The binder covered a broad surface of the BioF2-like acetyltransferase domain-containing protein from Gilliamella: an exposed strand at the end of the target chain, the neighbouring sheet, and a hydrophobic patch formed by a loop and a helix. The first and fourth strands of the 81-residue minibinder paired with that exposed strand, one along each side. All structures and effects on binding described here came from computational prediction, not from experiment.

Target sequence: MRRKNQITVHCYNKNNRSELMFFYDLYLKTMKKVNANYCISLPLIEDLLNDERNAELYFAYYNGKIVSGSIILKSKNNIFYWINASDSVSLKFKPNHKVLSHIITKYSDIDYINLGGSHSDTLRQFKKTWVAKDFKYYVFEKAF

Starting binder: MYLSDEEFKDKLLRLIKEISSGVILRIFKPENPKIPTSFVILQRKSGEILLVGEVENKTADEILSKFEFKVSTEEHIVIFN

Backbone model:
Amino acid sequence: MRRKNQITVHCYNKNNRSELMFFYDLYLKTMKKVNANYCISLPLIEDLLNDERNAELYFAYYNGKIVSGSIILKSKNNIFYWINASDSVSLKFKPNHKVLSHIITKYSDIDYINLGGSHSDTLRQFKKTWVAKDFKYYVFEKAF
Amino acid sequence: MYLSDEEFKDKLLRLIKEISSGVILRIFKPENPKIPTSFVILQRKSGEILLVGEVENKTADEILSKFEFKVSTEEHIVIFN
Repeated sequence: MRRKNQITVHCYNKNNRSELMFFYDLYLKTMKKVNANYCISLPLIEDLLNDERNAELYFAYYNGKIVSGSIILKSKNNIFYWINASDSVSLKFKPNHKVLSHIITKYSDIDYINLGGSHSDTLRQFKKTWVAKDFKYYVFEKAF
Repeated sequence: MYLSDEEFKDKLLRLIKEISSGVILRIFKPENPKIPTSFVILQRKSGEILLVGEVENKTADEILSKFEFKVSTEEHIVIFN
């Protein structure tokens, strides 16, 4: 019988809004911890998730608790892995690798998944685990 | 709500005009044209994200033509199927 040191992955169901609220608390703690220069509001998250063609939210569970949440943005031919919030103690179980593996399996016919520029040590670790390439992006910035 | 490229561009430009100051526009455009889309974020200087999405590179170029931008580079990790 397999040992179940188990991260399970589930896509957010709008009928379970309490899970969204738990994730958002985790997100706010994560952003504060890393001194992030940006913040997405809960209303904007809900607006994005209102149509699964735009975005999806995935939860990683360990021992019946959400330990990671990840928001992807979707287009016709690609996925952008945009927002992640993880419980720091649970990172040793690699919940975000499990989420990414789930997405790759679910969307096996998509052209590519963009993991973006690194915002945390967790994303940097993905380079060692997955067959991936670095692509140069120009970042155009205008302050008004 | 699902937006076409034109609807996204129009909303972006309207928000910039309405707010007029205190916002930052970032466009992440791939160097490699085999990647067909660009990522666009509008945020307040405080950090609040007001609009986010992907547009075709042509639409990104149209937005880029309207303002003067500082340019830098970053690496994105991309997994190809």

Each step made one or two mutations in the incumbent, the best binder so far, and these were carried forward only if the variant outranked it.

The first step changed F to L at position 39, in the second strand, where the ring had rested against target L73, F80 and W82. The variant was more likely to bind, by the model, and became the incumbent. Of those partners leucine kept only F80, which binder H76 now also reached. A smaller hydrophobic side chain may have let the surfaces settle together.

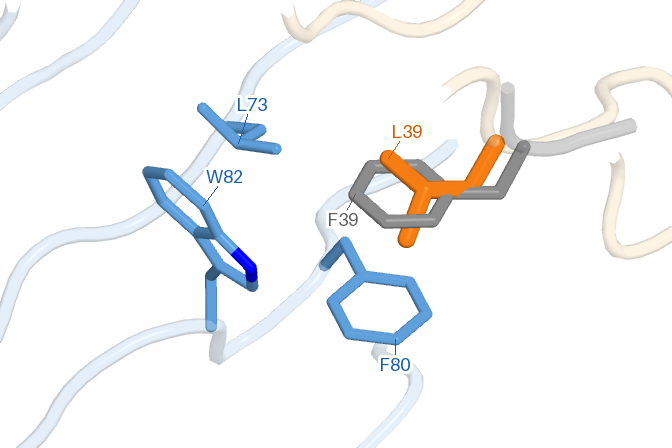
F to L at position 39, with the old side chain gray, the new one orange, and target L73, F80 and W82 blue. Throughout, dashed lines are the polar contacts of just the one model drawn; the description keeps to bonds found in a majority of the models.

Next came F to P at position 28, a first-strand residue lying against target V139, and E to A at position 54, which had hydrogen-bonded to target S75 and N78. The pair was predicted to destabilize the complex greatly. No reliable pose emerged. Proline may have distorted the strand, and alanine could not make side-chain hydrogen bonds, but the two effects were not separated.

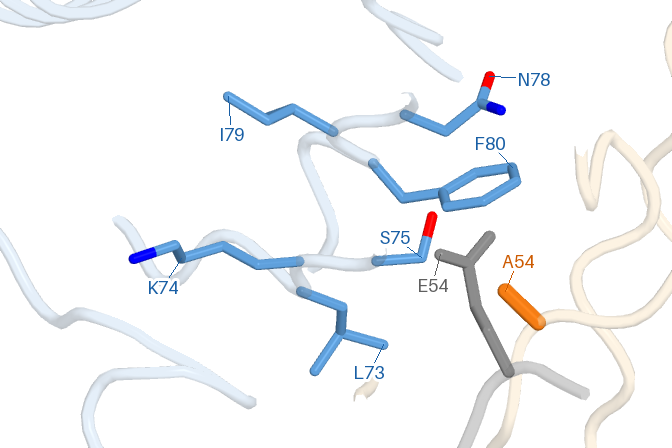
E to A at position 54, with target S75, N78 and F80.

The third step combined L to V at position 3, which had grazed target N54, with E to P at position 74, which had paired with the backbone of target Y137 and touched V139. By the model, binding became far less likely. Valine met target R53, while proline touched target K136 and lost the backbone bond. Proline has no amide hydrogen, so interrupted strand pairing was the probable cause.

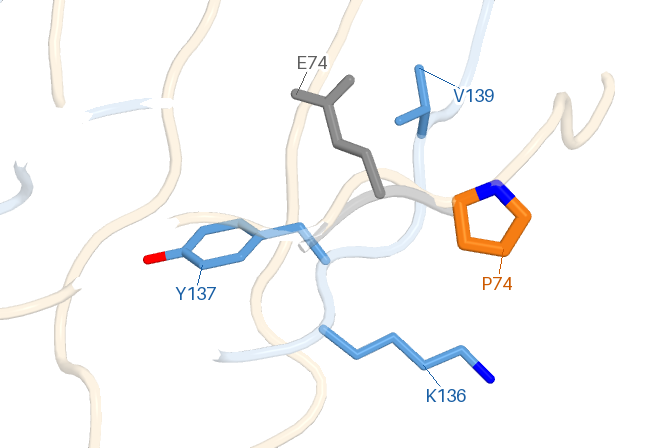
E to P at position 74, with target K136, Y137 and V139.

I to M at position 79 altered a fourth-strand residue seated among target L100, I104, L115 and W130. Predicted binding was essentially unchanged, and the incumbent stayed. Methionine kept those neighbours and added target F126 and A132, suggesting that isoleucine already filled the pocket adequately.

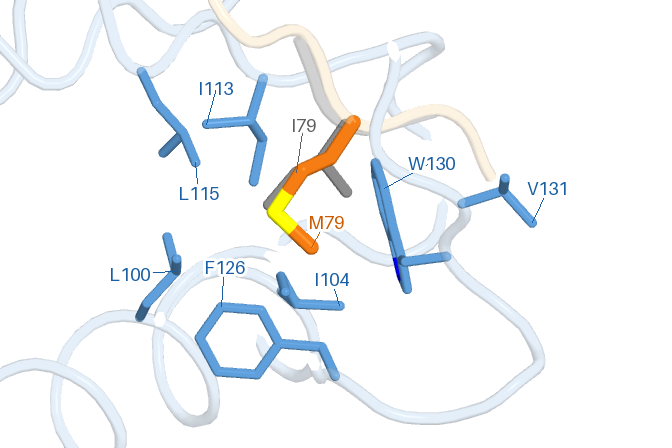
I to M at position 79, with target I104, L115, F126 and W130.

The fifth step made M to L at position 1, loosely near target D47 and D51, and L to N at position 39, which had contacted target F80. This variant was less likely to bind, by the model. The backbone of binder L1 bonded to target D51, but asparagine scarcely reached target F80, and backbone bonds to target C39 disappeared. A polar amide probably suited the aromatic patch poorly.

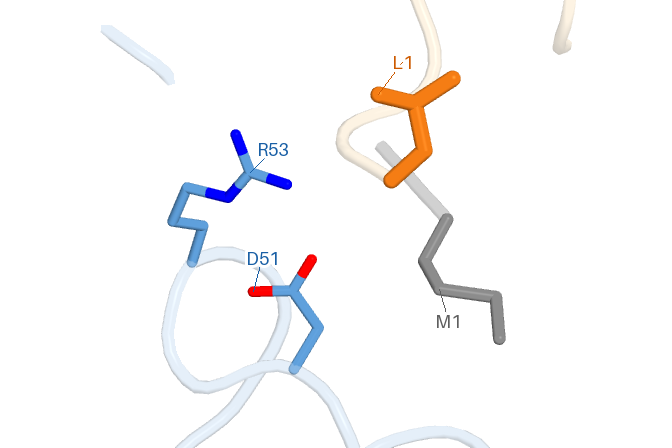
M to L at position 1, with target D51 and R53 and the old binder superposed on the new pose.

M to K at position 1, the same loosely held terminus, was then paired with I to F at position 49, a loop residue nestled against target Y38, C39, I40 and L44. Together they were predicted to destabilize the complex. Lysine made little contact, and although phenylalanine reached target W82, the loop lost its backbone bonds to target C39. The larger ring may have pushed the loop away.

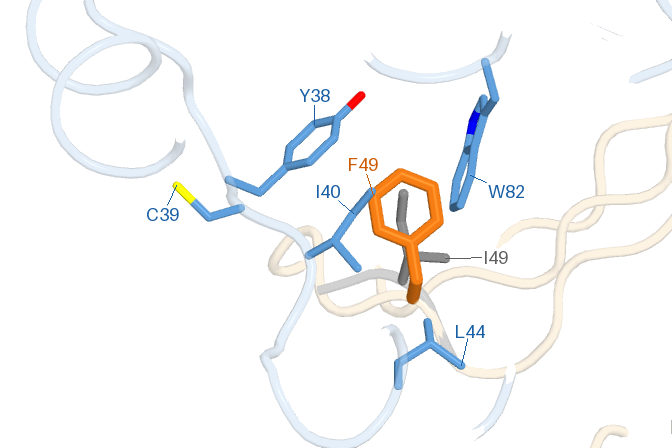
I to F at position 49, with target Y38, C39, I40, L44 and W82.

E to D at position 68 shortened a loop residue that had only brushed target K142. The variant was about as likely to bind, by the model, and was not kept. Aspartate stayed just as peripheral and carried the same charge, which probably explained the tie.

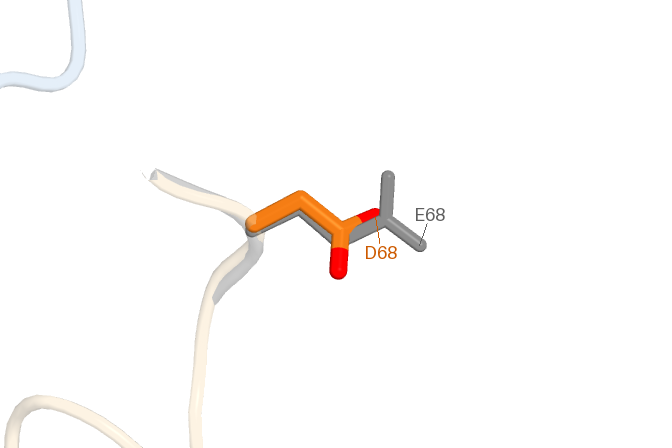
E to D at position 68, with no target residue near enough to draw.

The eighth step changed V to R at position 52, which had sat against target L48 and W82, and H to N at position 76, which had hydrogen-bonded to target N114 and touched F80, G116 and Y137. Severe destabilization of the complex was predicted. Both new residues made only glancing contact. A charge on a hydrophobic patch and the loss of a well-fitted ring were both plausible causes.

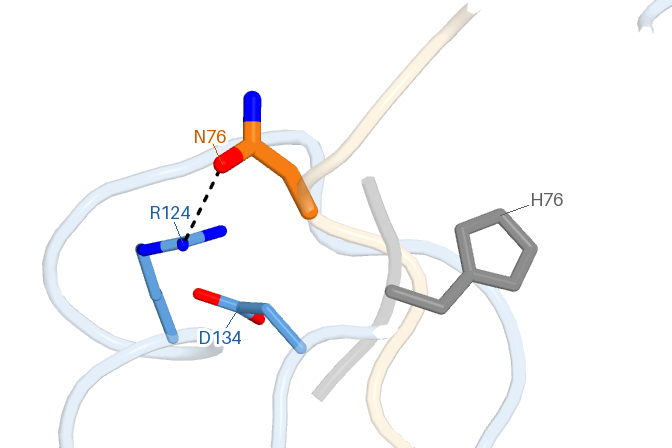
H to N at position 76, with target R124 and D134 and the old binder superposed on the new pose.

E to P at position 75 replaced an acid lying close to another acid, target D134. The mutation was predicted neither to stabilize nor to destabilize the complex, and was set aside. Proline skimmed target G116, G117 and F135. Any relief of repulsion may have been offset by lost packing.

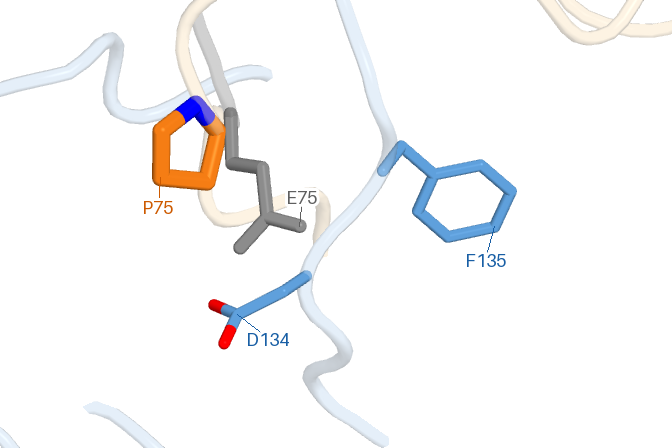
E to P at position 75, with target D134 and F135.

The tenth step introduced S to P at position 21, a loop residue just within reach of target F144, and I to P at position 77, which had made backbone bonds to target L115 and G116. The pair was predicted to stabilize the complex, and both mutations entered the incumbent. Binder P21 remained marginal, while P77 kept the bond to target L115, lost that to G116 and met K127. Either proline might have stiffened the backbone in a suitable shape.

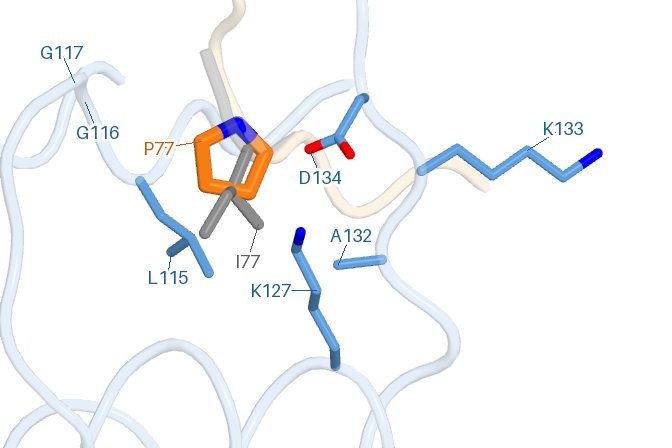
I to P at position 77, with target L115, G116 and K127.

I to A at position 49, then against target I40 and L44, was tried with I to M at position 79, then against target I104, L115, W130 and A132. The result was far less likely to bind, by the model. Alanine still touched both neighbours, but methionine lost target L115 and W130. Methionine's earlier neutrality pointed toward alanine burying too little surface, although the incumbent had changed since then.

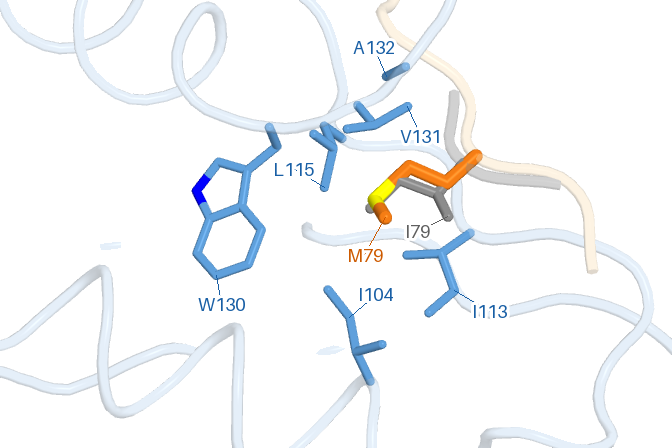
I to M at position 79, with target I104, L115, W130 and A132.

The twelfth step made I to M at position 27, whose backbone had paired with target F140, and I to W at position 35, a loop residue against target Y112 and F135. These were predicted to destabilize the complex strongly. Methionine preserved the pairing and tryptophan added target N78 and N114, but binder P36 lost target Y112. The bulky indole may have displaced its loop, though it was not tested alone.

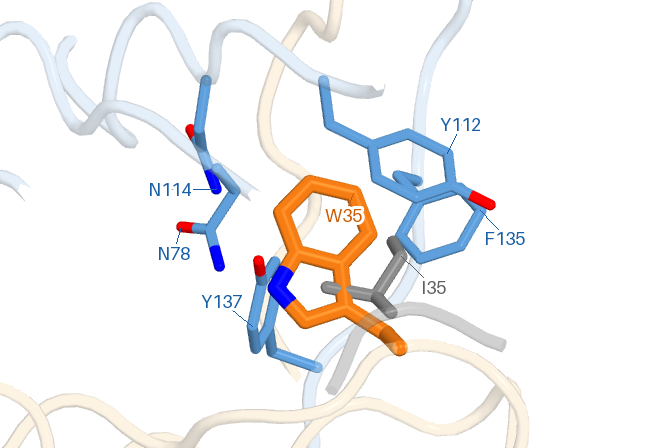
I to W at position 35, with target N78, Y112, N114 and F135.

S to A at position 20, at the fringe of target F144, accompanied F to E at position 80, whose ring had lain against target Y112, K133 and F135. By the model, this variant was more likely to bind, and it replaced the incumbent. Alanine settled against target F144, while glutamate retained target Y112 and F135 and formed a salt bridge with K133. Closer nonpolar packing, complementary charge or both could have contributed.

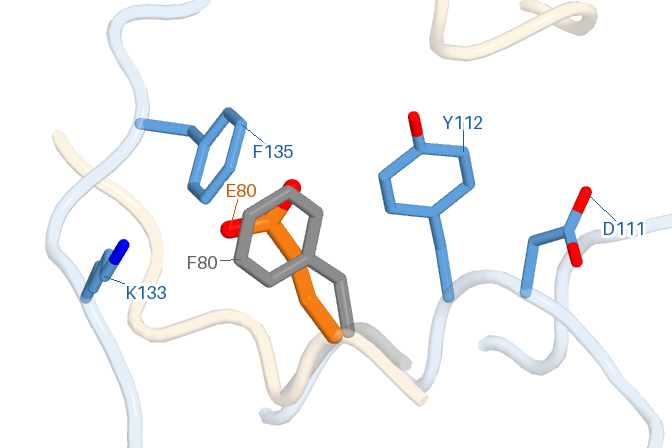
F to E at position 80, with target Y112, K133 and F135.

F to R at position 69 changed a loop residue lying along target F140, E141 and K142. Predicted stability held about level, so the incumbent remained. Arginine touched only target F140, suggesting that the ring's other contacts were dispensable.

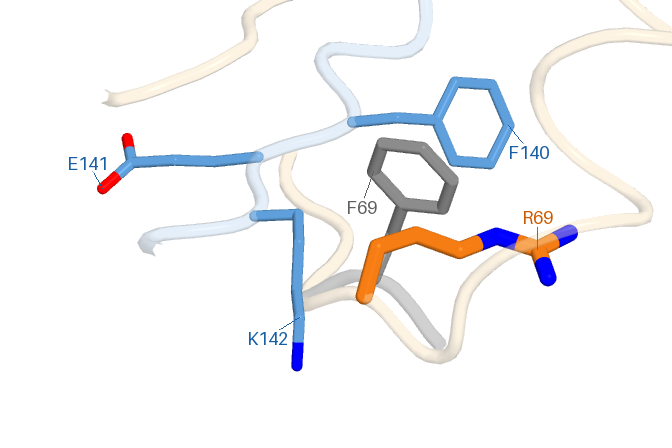
F to R at position 69, with target F140, E141 and K142.

The fifteenth step joined I to V at position 27, the backbone partner of target F140, with E to Q at position 75, beside target D134. Binding was about equally likely, by the model, and neither mutation was retained. Valine kept the pairing, and glutamine lay against target D134 and K136. As with proline at position 75, removing the like charge seemed to matter little.

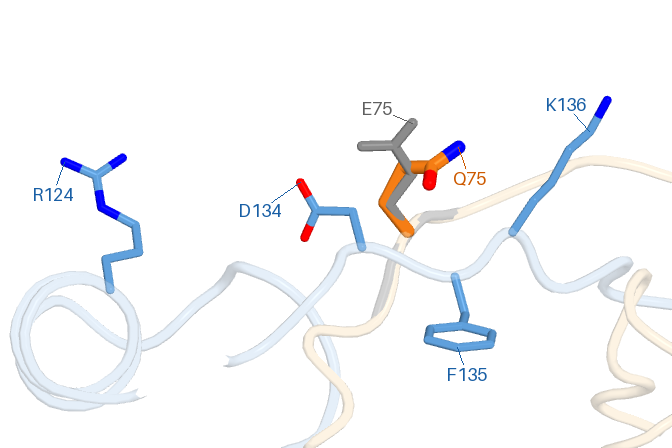
E to Q at position 75, with target D134 and K136.

H to N at position 76, the hydrogen-bond partner of target N114, was next combined with I to W at position 79, which had touched target I104, L115 and A132. The combination was predicted to destabilize the complex. Asparagine lost target N114 and F80, while tryptophan traded target L115 and A132 for I113 and W130. Both variants lacking the histidine had fared poorly, which suggested that it mattered, though neither isolated it.

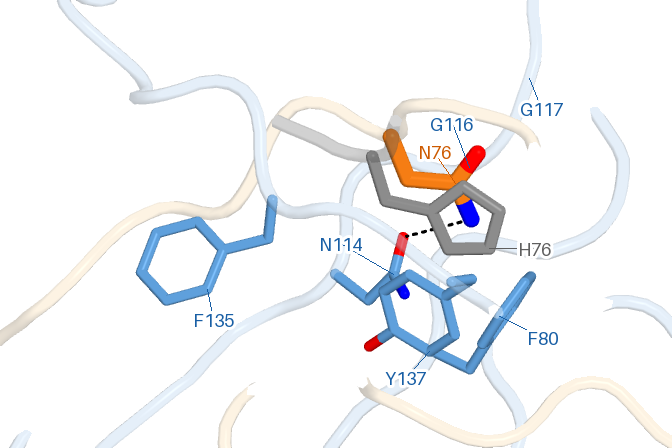
H to N at position 76, with target F80, N114, G116 and Y137.

The seventeenth step made I to T at position 27, paired with target F140, and I to V at position 49, then surrounded by target Y38, C39, I40, L44 and W82. The model left the likelihood of binding much the same, and the incumbent stood. Both residues kept their backbone bonds, and valine still packed against target I40 and L44. A slightly smaller branched side chain apparently sufficed.

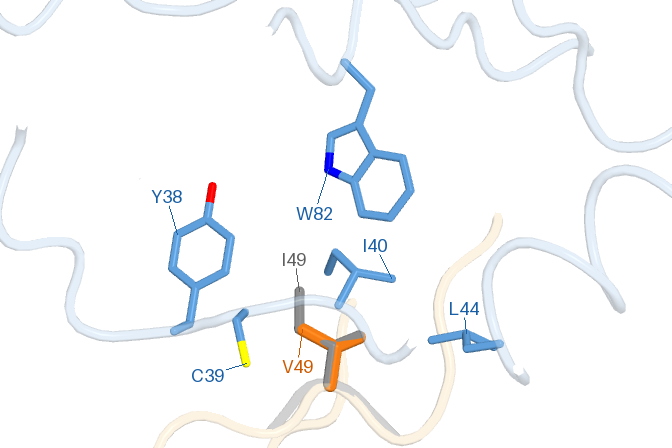
I to V at position 49, with target C39, I40 and L44.

E to N at position 56, which had no consistent target contact, came with K to E at position 70, whose backbone had paired with target E141. No appreciable change in stability was predicted, and neither was kept. Asparagine stayed off the interface and glutamate preserved the pairing, so the charge reversal was probably tolerated because that contact ran through the backbone.

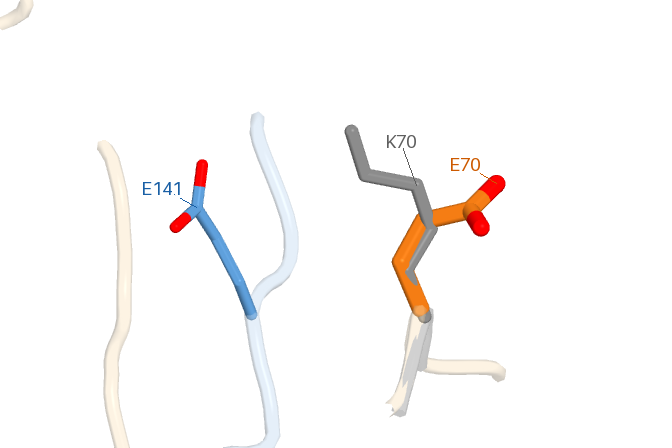
K to E at position 70, with target E141.

The best design overall was the incumbent from the thirteenth step, which was far more likely to bind than the start, by the model. It carried S to A at position 20, S to P at position 21, F to L at position 39, I to P at position 77 and F to E at position 80.

Final binder: MYLSDEEFKDKLLRLIKEIAPGVILRIFKPENPKIPTSLVILQRKSGEILLVGEVENKTADEILSKFEFKVSTEEHPVIEN

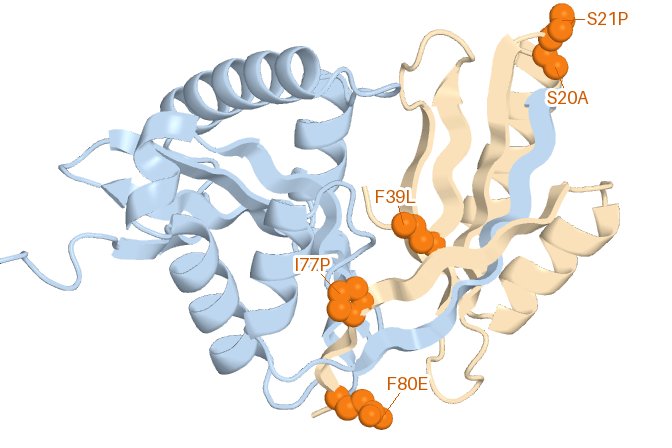
The final complex, with the target pale blue, the binder pale orange and the side chains that differ from the start as orange spheres.

For this target, the predictions favored unbroken backbone pairing along binder positions 22 to 31 and 70 to 81. On that framework they favored medium-sized aliphatic side chains: leucine at 39 against target F80, isoleucine or valine at 49 against target I40 and L44, and isoleucine at 79 near target I104 and L115. Paired mutations gave less direct support to isoleucine at 35, valine at 52, histidine at 76 for target N114, an acid at 80 for target K133, alanine at 20 and prolines at 21 and 77. Binder positions 27, 68, 69, 70 and 75 accepted substitutions. The disfavored variants, all double mutants, suggested what to avoid: proline at 28 or 74, large rings at 35, 49 or 79, alanine at 49 or 54, and polar or charged residues at 39 and 52, where the target presented hydrophobic surface.